# Reshaping a nanobody against a TRAM domain, one mutation at a time

The target is the TRAM domain-containing protein from *Methylogaea oryzae*, possibly a single domain of it.

Target sequence: MAQLTERPEMGTRIRVIAAGKYQGWTGYVAGPSYIPGEEAYVKVRVSKSAASGLQEIKVAWAAGLEKLEEAR

Starting nanobody, numbered sequentially from its first residue: QVQLQESGGGLVQAGGSLRLSCAASGSTSNILIMGWYRQAPGKEREFVATIFSGGRIYYADSVKGRFTISRDNAKNTVYLQMNSLKPEDTAVYYCAVKKRGPDSTLILIEYWGQGTQVTVSS

Predicted starting complex, target first:
């Protein structure tokens, strides 16, 4: 797992580390279009498990997300 | 927990003006961002104008100088004054409110209105 040091690109695999409902959920960065003043946030599509559907949320990427390592 | 009511859309001739309103009700504490977005047929929804809780305002380049966003904090209402309208401004305009989440300030919760049609004829 890798700490994010810059705004992650679309498609980046991530885990939510922000406390609360979505903590530990995994998914990918889905956008959004670049919006002035919202640079601290990214849109992600995440799920609790591989069997559940994806949910779309916005998360502060620097402290709220971590980049997923390749599975080994 | 936030309900949004948009109004003010309609049909207007090019060069004309419209004023959109969006009233937020319900759980309106901790609103970070209020603003306007639009979507034309066959295009992605795009940013138009936003106002932050601290007063900072942003506009899309395509509307700068023509549109003005404002807020009445007592009524939790945001306005979009649209002047010098062009046919390319034709779209469904959506009001949005974005709040920090109850469990973590790192989550941003978005509430969206149903949209109001703006049609600018040439």
């Amino acid at each position: 797992m890798a700490q994010l040091t810059e705004r992650p690109e679309m498609g980046t695999r991530i885990r939510v580390i922000a406390a609360g409902k979505y903590q530990g959920w995994t998914g990918y960065v889905a956008g959004p279009s670049y919006i002035p003043g919202e640079e601290a946030y990214v849109k992600v599509r995440v799920s609790k498990s591989a069997a559940s559907g994806l949910q779309e949320i916005k998360v502060a990427w620097a402290a709220g997300l971590e980049k997923l390592e390749e599975a080994r | 927990q936030v309900q949004l009511q948009e109004s003010g859309g309609g049909l207007v001739q090019a060069g004309g003006s419209l004023r959109l309103s969006c009233a937020a009700s319900g759980s309106t504490s901790n609103i970070l961002i209020m603003g306007w977005y639009r979507q034309a047929p066959g295009k992605e929804r795009e940013f138009v104008a936003t106002i932050f809780s601290g007063g900072r305002i942003y506009y899309a380049d395509s509307v700068k100088g023509r549109f003005t966003i404002s807020r009445d904090n007592a009524k939790n209402t945001v306005y979009l004054q649209m002047n010098s309208l062009k046919p390319e401004d034709t779209a469904v305009y959506y009001c949005a409110v974005k709040k920090r989440g109850p469990d973590s300030t790192l989550i941003l919760i978005e509430y969206w209105g149903q949209g109001t049609q703006v049609t600018v004829s040439s």

Everything below, structures and outcomes alike, was computed by a structure prediction model rather than measured, and real binding may differ.

## Thr105 to Pro with Glu110 to Asp

Both mutations fall in CDR3, one of the nanobody's three variable loops. The pair is expected to hurt badly, and the starting design remains the working design.

Before the change, the binder's Thr105 only grazes the target's Tyr41. Glu110 does more: it packs against the target's Lys58 and forms a salt bridge with it, an attraction between opposite charges, although the target's Glu38 sits nearby with the same charge as Glu110. With both mutations in place, the model finds no placement it trusts, so there are no new contacts to compare. Aspartate keeps the negative charge but is shorter, and proline stiffens the chain; the prediction can't say which matters here.

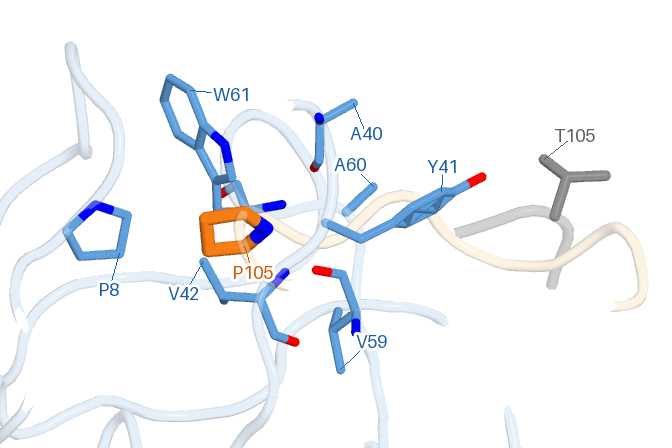
Thr105 to Pro, laid onto the earlier design's pose, with the old side chain in gray, the new one in orange and target residues including Tyr41, Val59 and Ala60 in blue. Each close-up shows one of several predicted models, with close polar atoms joined by dashes; the text follows the consensus of the predictions, so the two can differ.

## Glu110 to Pro

This candidate changes position 110 alone, and it is a poorer predicted binder. Glu110 stays.

Proline has no charge, so the salt bridge to the target's Lys58 disappears. In its place Pro110 packs on the target's Ile57. Other parts of the binder pick up contacts: Asp103 hydrogen-bonds to the backbone of the target's Lys21, and the backbone of Thr105 bonds to Tyr41. Against that, the binder's Tyr37 loses its hydrogen bond to the target's Glu38. The likeliest reading is that a greasy contact beside Lys58 doesn't make up for a lost opposite charge.

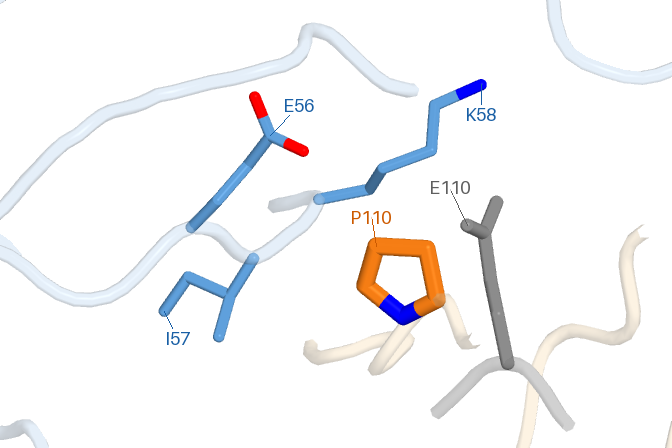
Glu110 to Pro, beside the target's Glu56, Ile57 and Lys58.

## Tyr58 to Gln

Tyr58 sits in CDR2, and swapping it for glutamine is expected to hurt a great deal. The working design keeps its tyrosine.

In that design, Tyr58 lies against the target's Pro36 and Gly37, part of a loop. Once glutamine replaces it, the model no longer settles on a reliable pose. Glutamine is polar and has no ring, so it probably makes a weak substitute for a broad aromatic surface resting on proline and glycine.

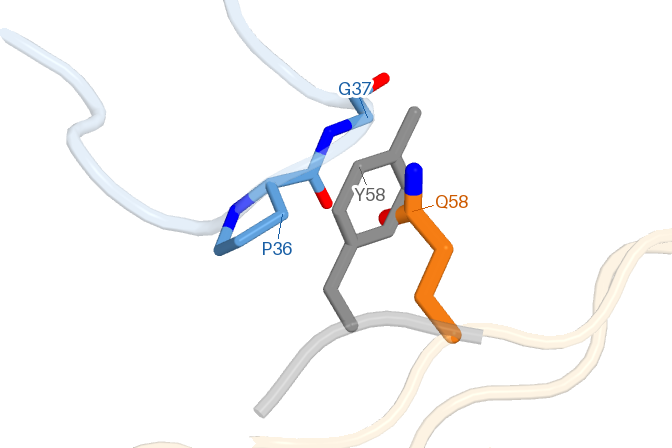
Tyr58 to Gln, facing the target's Pro36 and Gly37.

## Tyr58 to His with Glu110 to Asp

Here a second replacement for Tyr58 comes together with the shorter acid at position 110. The candidate is a far poorer predicted binder, so neither mutation is carried forward.

Again there is no dependable pose, and the contacts of both original residues can't be traced into the new design. Histidine does have a ring, but a smaller and more polar one than tyrosine's, which may leave Pro36 and Gly37 less well covered. Because Glu110 changes too, the result can't be pinned on histidine alone.

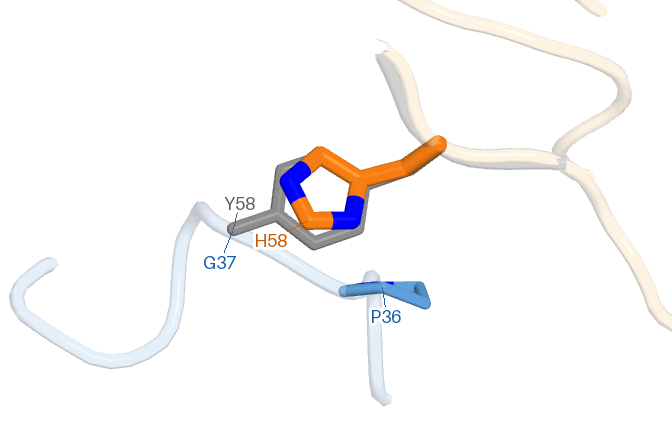
Tyr58 to His, laid onto the earlier design's pose, near the target's Pro36 and Gly37.

## Leu32 to Tyr with Lys98 to His

One mutation is in CDR1 and the other in CDR3. Together they make a better predicted binder, and both enter the working design.

Leu32 had little to do, only brushing the target's Tyr41; Tyr32 forms a hydrogen bond with the target's Glu38. Lys98 had a mixed role, with a salt bridge to Glu38 but also its positive charge close to that of the target's Lys58. His98 packs on Ile35 and Lys58 and hydrogen-bonds to Lys58. Nearby, the binder's Arg56 now forms a salt bridge with Glu38, while Tyr37 loses its hydrogen bond there. A plausible reason for the gain is that Glu38 keeps polar partners while the crowding of positive charge near Lys58 is eased. The two mutations were not separated, so the credit is shared.

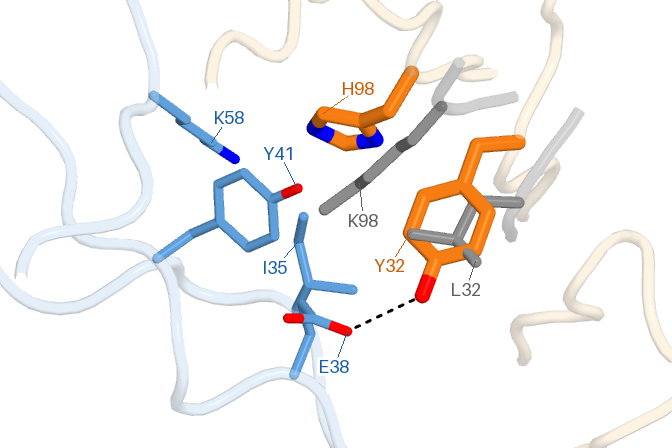
Leu32 to Tyr and Lys98 to His, around the target's Ile35, Glu38, Tyr41 and Lys58.

## Ile107 to Leu with Leu108 to Ile

These neighbors in CDR3 trade identities, leaving the loop just as greasy as before. Even so, the candidate is expected to bind far less well, and the original order stays.

Ile107 packs on the target's Ala18, Tyr22 and Val59; Leu107 keeps Ala18 and Val59 but loses Tyr22. Ile108 still packs on the target's Tyr41, adds Lys58, and retains the backbone-to-backbone hydrogen bond with Lys58. The two side chains have the same atoms, branched differently, so shape may be what counts here. Still, the contact changes are small beside the predicted drop and don't fully explain it.

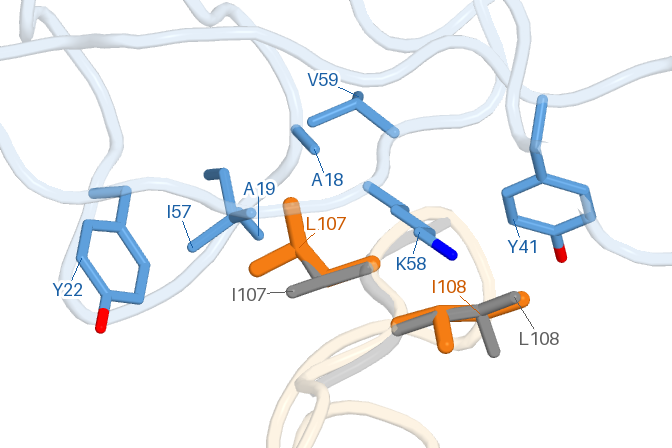
Ile107 to Leu and Leu108 to Ile, among target residues including Ala18, Tyr22, Tyr41, Lys58 and Val59.

## Thr105 to Pro with Glu110 to Asp, on the new background

The pair from the first candidate returns, now alongside Tyr32 and His98. This time it is a better predicted binder, and Pro105 and Asp110 join the working design.

The backbone of residue 105 bonds to the target's Tyr41 both before and after the change. At position 110, glutamate had a salt bridge to Lys58 but lay close to the target's Glu56, which carries the same charge. Aspartate keeps the salt bridge, packs on Lys58, and is no longer flagged as close to Glu56. A shorter acid may therefore hold the attraction with less repulsion. There are costs: Arg56 loses its salt bridge to Glu38, and His98 its hydrogen bond to Lys58. Neither mutation was tried alone, and the pair's change of fortune shows that a mutation's value can depend on the residues around it.

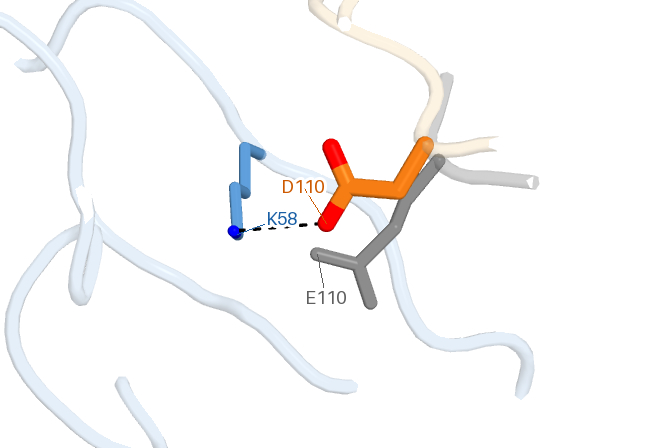
Glu110 to Asp, next to the target's Lys58.

## Phe52 to Tyr

This single mutation in CDR2 adds one hydroxyl group to an aromatic ring. It is expected to help, and Tyr52 is carried forward.

Phe52 packs on the target's Glu38. Tyr52 keeps that packing and gains two hydrogen bonds, one to Glu38 and one to the backbone of the target's Pro36. A few greasy contacts drop away elsewhere, including Ile33 on the target's Ile35. Since nothing else was mutated, the gain belongs to this change, and the hydroxyl's new polar partners are the natural explanation.

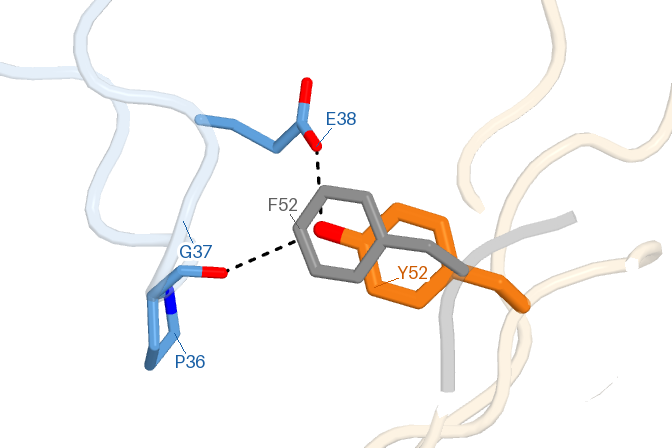
Phe52 to Tyr, at the target's Pro36, Gly37 and Glu38.

## Ile107 to Tyr with Asp110 to Tyr

Two tyrosines enter CDR3 at once. The candidate is a much poorer predicted binder, and the working design is unchanged.

Tyr107 still packs on the target's Tyr22 and Val59 but gives up Ala18. Tyr110 packs on Glu56, Ile57 and Lys58 and hydrogen-bonds to Glu56, yet it has no charge with which to hold Lys58. By count, the contacts look rich. The lost salt bridge may matter more than the added surface, though the larger side chain at 107 could also be to blame.

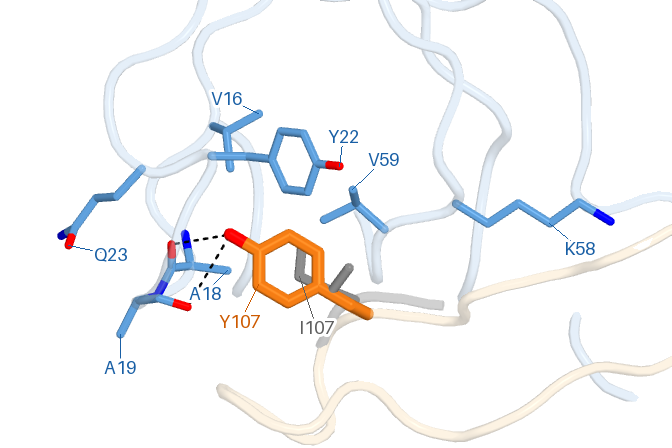
Ile107 to Tyr, in the region of the target's Val16, Ala18, Tyr22 and Val59.

## Leu108 to Trp

Changed on its own, this CDR3 position takes the largest natural side chain. The result is a poorer predicted binder, and Leu108 stays.

Leu108 packs on the target's Tyr41, while its backbone pairs with that of Lys58. Trp108 keeps both and also reaches Ile35 and Glu38. Meanwhile, the binder's Tyr32 stops packing on Glu38. The extra bulk may crowd its neighbors, but the contacts alone don't settle why the prediction falls.

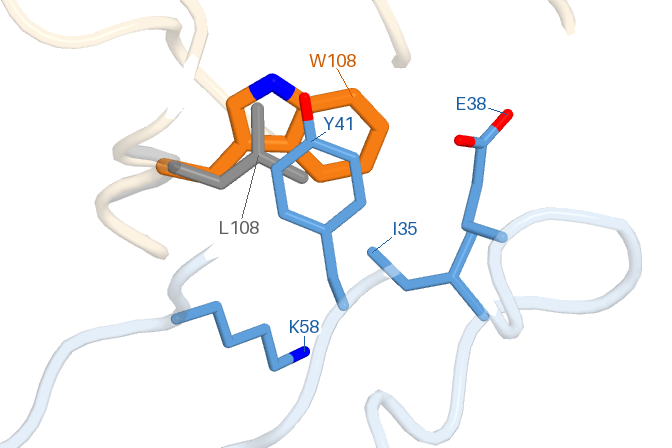
Leu108 to Trp, near the target's Ile35, Glu38, Tyr41 and Lys58.

## Ser104 to Leu with Leu108 to Val

One CDR3 side chain grows and another shrinks. This combination is expected to hurt severely, so both original residues remain.

Ser104 makes only loose contact with the target's Ala18 and Ala19, whereas Leu104 packs on Lys21 and Tyr22. Val108 keeps the packing on Tyr41 and the backbone pairing with Lys58. The losses are elsewhere in the loop: Asp103 no longer packs on the target's Gly20, and the backbone of Pro105 lets go of Tyr41. A bulky leucine at 104 may disturb the loop, but the smaller valine can't be ruled out as a cause.

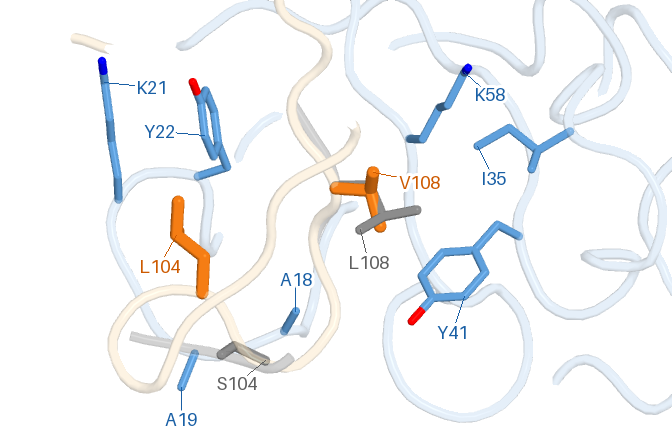
Ser104 to Leu and Leu108 to Val, with target residues including Ala18, Lys21, Tyr22 and Tyr41.

## Tyr32 to Arg with Tyr52 to Val

Both tyrosines that bond to the target's Glu38 are replaced together. The candidate is a far poorer predicted binder, and both tyrosines are kept.

Arg32 does form a salt bridge with Glu38, a sensible match of charges. Val52, however, has no lasting contact with the target, so Tyr52's packing and both of its hydrogen bonds are gone. Valine has neither a ring nor a polar group to replace them, which probably accounts for some of the loss. How Arg32 would fare alone is unknown.

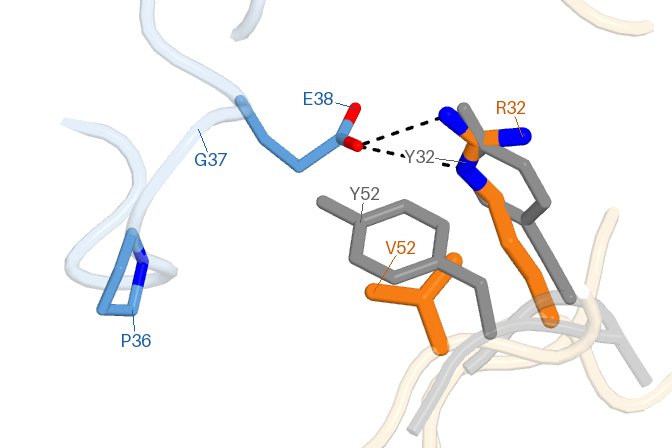
Tyr32 to Arg and Tyr52 to Val, around the target's Pro36, Gly37 and Glu38.

## Pro105 to Glu with Asp110 to Tyr

Tyrosine is tried again at position 110, this time with glutamate at 105. The pair is expected to hurt, and Pro105 and Asp110 stay.

Glu105 keeps the backbone hydrogen bond to the target's Tyr41. As before, Tyr110 bonds to Glu56 and packs on Glu56, Ile57 and Lys58, but loses the salt bridge. Arg56 regains its own salt bridge with Glu38, which evidently doesn't rescue the design. An uncharged residue facing Lys58 is again a reasonable suspect, with Glu105 a possible contributor.

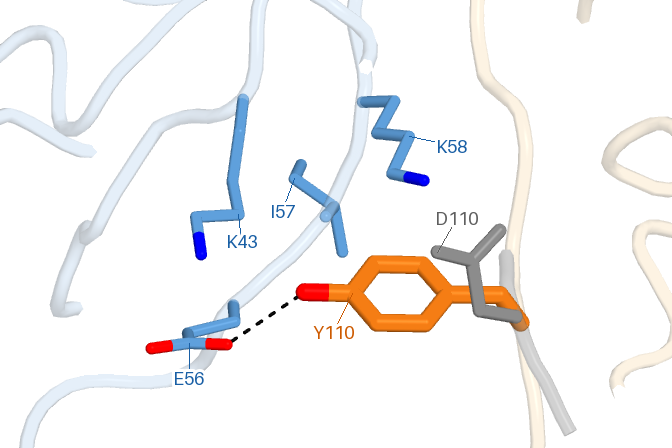
Asp110 to Tyr, beside the target's Lys43, Glu56, Ile57 and Lys58.

## Asp110 to Gln

Now position 110 changes alone, from a charged side chain to a neutral polar one. The candidate is a far poorer predicted binder, and Asp110 stays.

Gln110 still reaches the target's Lys58 through a hydrogen bond, but the salt bridge is gone. Several contacts appear elsewhere, among them a hydrogen bond from His98 to Lys58 and a salt bridge from Arg56 to Glu38. With only one residue mutated, the loss traces to this position, and the missing negative charge is its likeliest cause.

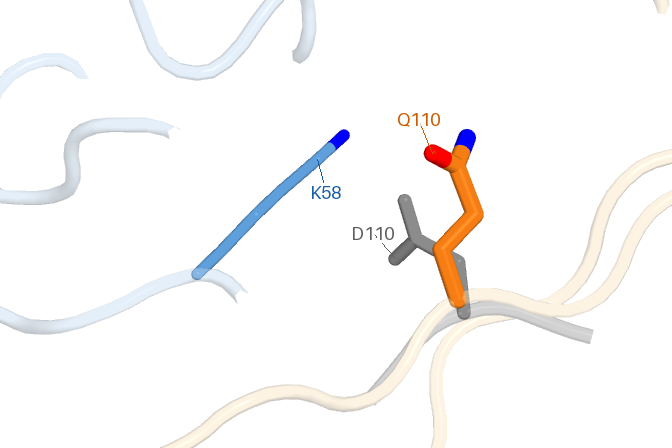
Asp110 to Gln, facing the target's Lys58.

## His98 to Asn with Leu108 to Asp

Two CDR3 positions become smaller or more polar. Together they are expected to hurt badly, and neither is adopted.

His98 packs on the target's Ile35, whereas Asn98 makes only glancing contact there. Asp108 still packs on Tyr41, adds Lys58 and keeps its backbone pairing, but it places a negative charge close to the target's Glu38. Tyr52 also loses its hydrogen bond to Glu38. Repulsion between the two acids is a likely part of the problem, although the two mutations can't be judged separately.

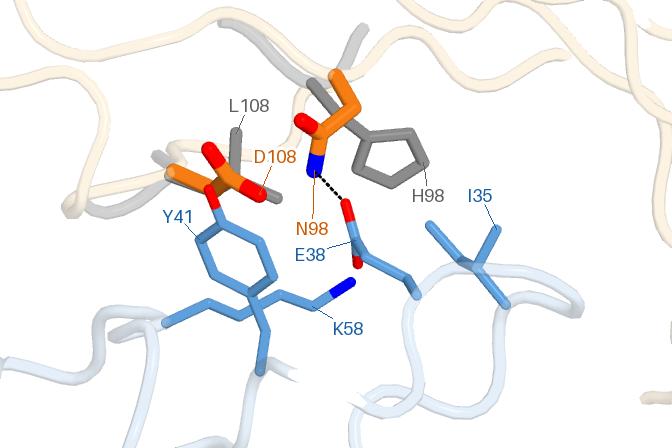
His98 to Asn and Leu108 to Asp, near the target's Ile35, Glu38, Tyr41 and Lys58.

## Tyr32 to Trp with Leu108 to Ile

This pair swaps one aromatic for another in CDR1 and one greasy residue for another in CDR3. The prediction is essentially level with the working design, which is left as it was.

Trp32 packs on the target's Glu38 and Tyr41 but lacks Tyr32's hydrogen bond to Glu38. Ile108 packs on Ile35 as well as Tyr41 and keeps the backbone pairing with Lys58. Added packing may roughly offset the lost hydrogen bond.

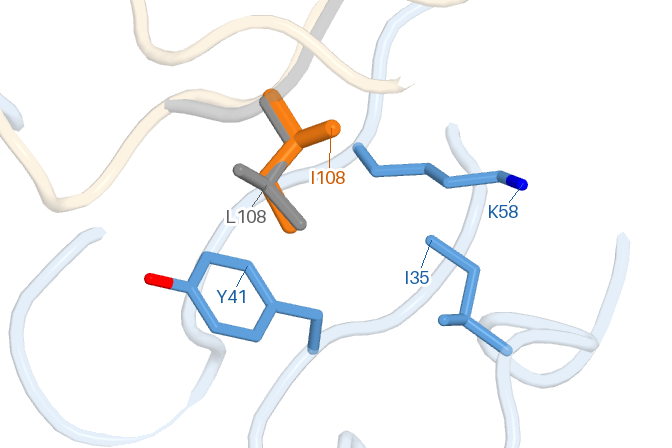
Leu108 to Ile, by the target's Ile35, Tyr41 and Lys58.

## Leu106 to Phe with Leu108 to Phe

Two leucines in CDR3 give way to larger aromatic rings. This is a poorer predicted binder, and both leucines stay.

Phe106 matches the contacts of Leu106, packing on the target's Ala18, Ala60 and Ala63 and pairing with the backbone of Ala60. Phe108 adds Glu38 to its packing on Tyr41. In exchange, Tyr32 stops packing on Glu38, and Ile107 loses the target's Tyr22. The added bulk may be displacing neighbors that already fit.

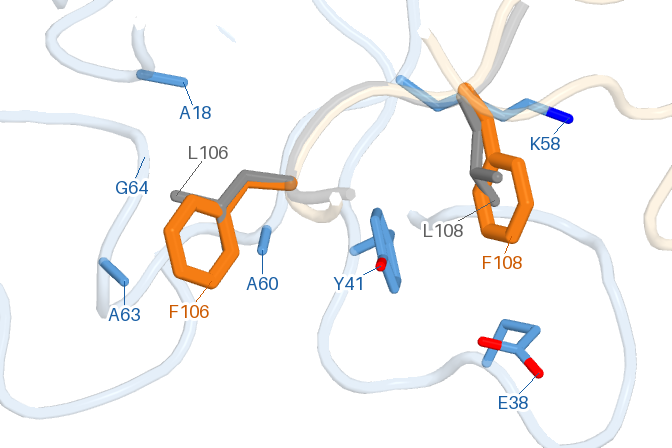
Leu106 to Phe and Leu108 to Phe, among target residues including Ala18, Glu38, Tyr41, Ala60 and Ala63.

## The final design

The best predicted binder is the working design that took on Tyr52. It differs from the start by Leu32 to Tyr, Phe52 to Tyr, Lys98 to His, Thr105 to Pro and Glu110 to Asp, and it is predicted to bind far better than the starting nanobody.

Final nanobody sequence: QVQLQESGGGLVQAGGSLRLSCAASGSTSNIYIMGWYRQAPGKEREFVATIYSGGRIYYADSVKGRFTISRDNAKNTVYLQMNSLKPEDTAVYYCAVHKRGPDSPLILIDYWGQGTQVTVSS

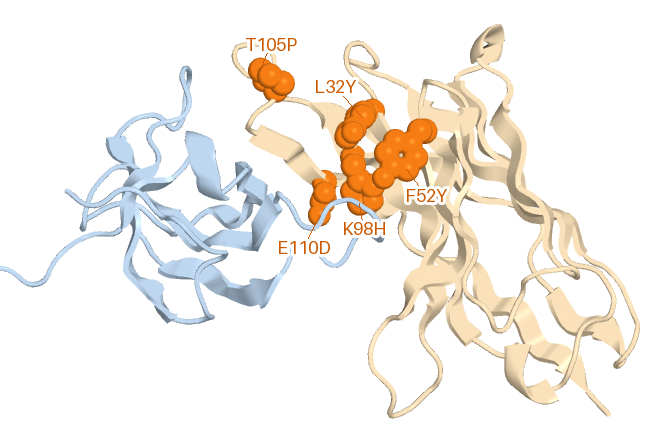
The whole final complex, with the target in pale blue, the binder in pale orange and the side chains that differ from the start as orange spheres.

## What this target wants from a binder

The predictions favor a negative charge at binder position 110, facing the target's Lys58. Proline and glutamine each hurt there on their own, and tyrosine fell short in both of its pairings. Aspartate appears in the final design, but its advantage over glutamate was seen only alongside Pro105 and depended on the background.

Around the target's Pro36, Gly37 and Glu38, they favor aromatic side chains that can also hydrogen-bond. Tyr52 has the clearest support, since it helped as a lone mutation. Tyr58 is best left alone: glutamine hurt badly by itself, and histidine did so in a pair. Tyr32 looks useful, though tryptophan came out level in a paired test. His98 arrived together with Tyr32, so its own share is unknown.

Along the stretch from 106 to 108, the predictions favor the original Leu, Ile and Leu, which fit against the target's Ala18, Tyr22, Tyr41, Val59, Ala60 and Ala63 while the backbone pairs with Lys58 and Ala60. Tryptophan at 108 hurt alone; the other swaps here were tested only in pairs, and none improved the design.

What to avoid is neutralizing the charge opposite Lys58, placing an acid close to Glu38, or adding bulk to a loop that already fits. New contacts are not enough in themselves: several candidates gained them and were still predicted to bind less well.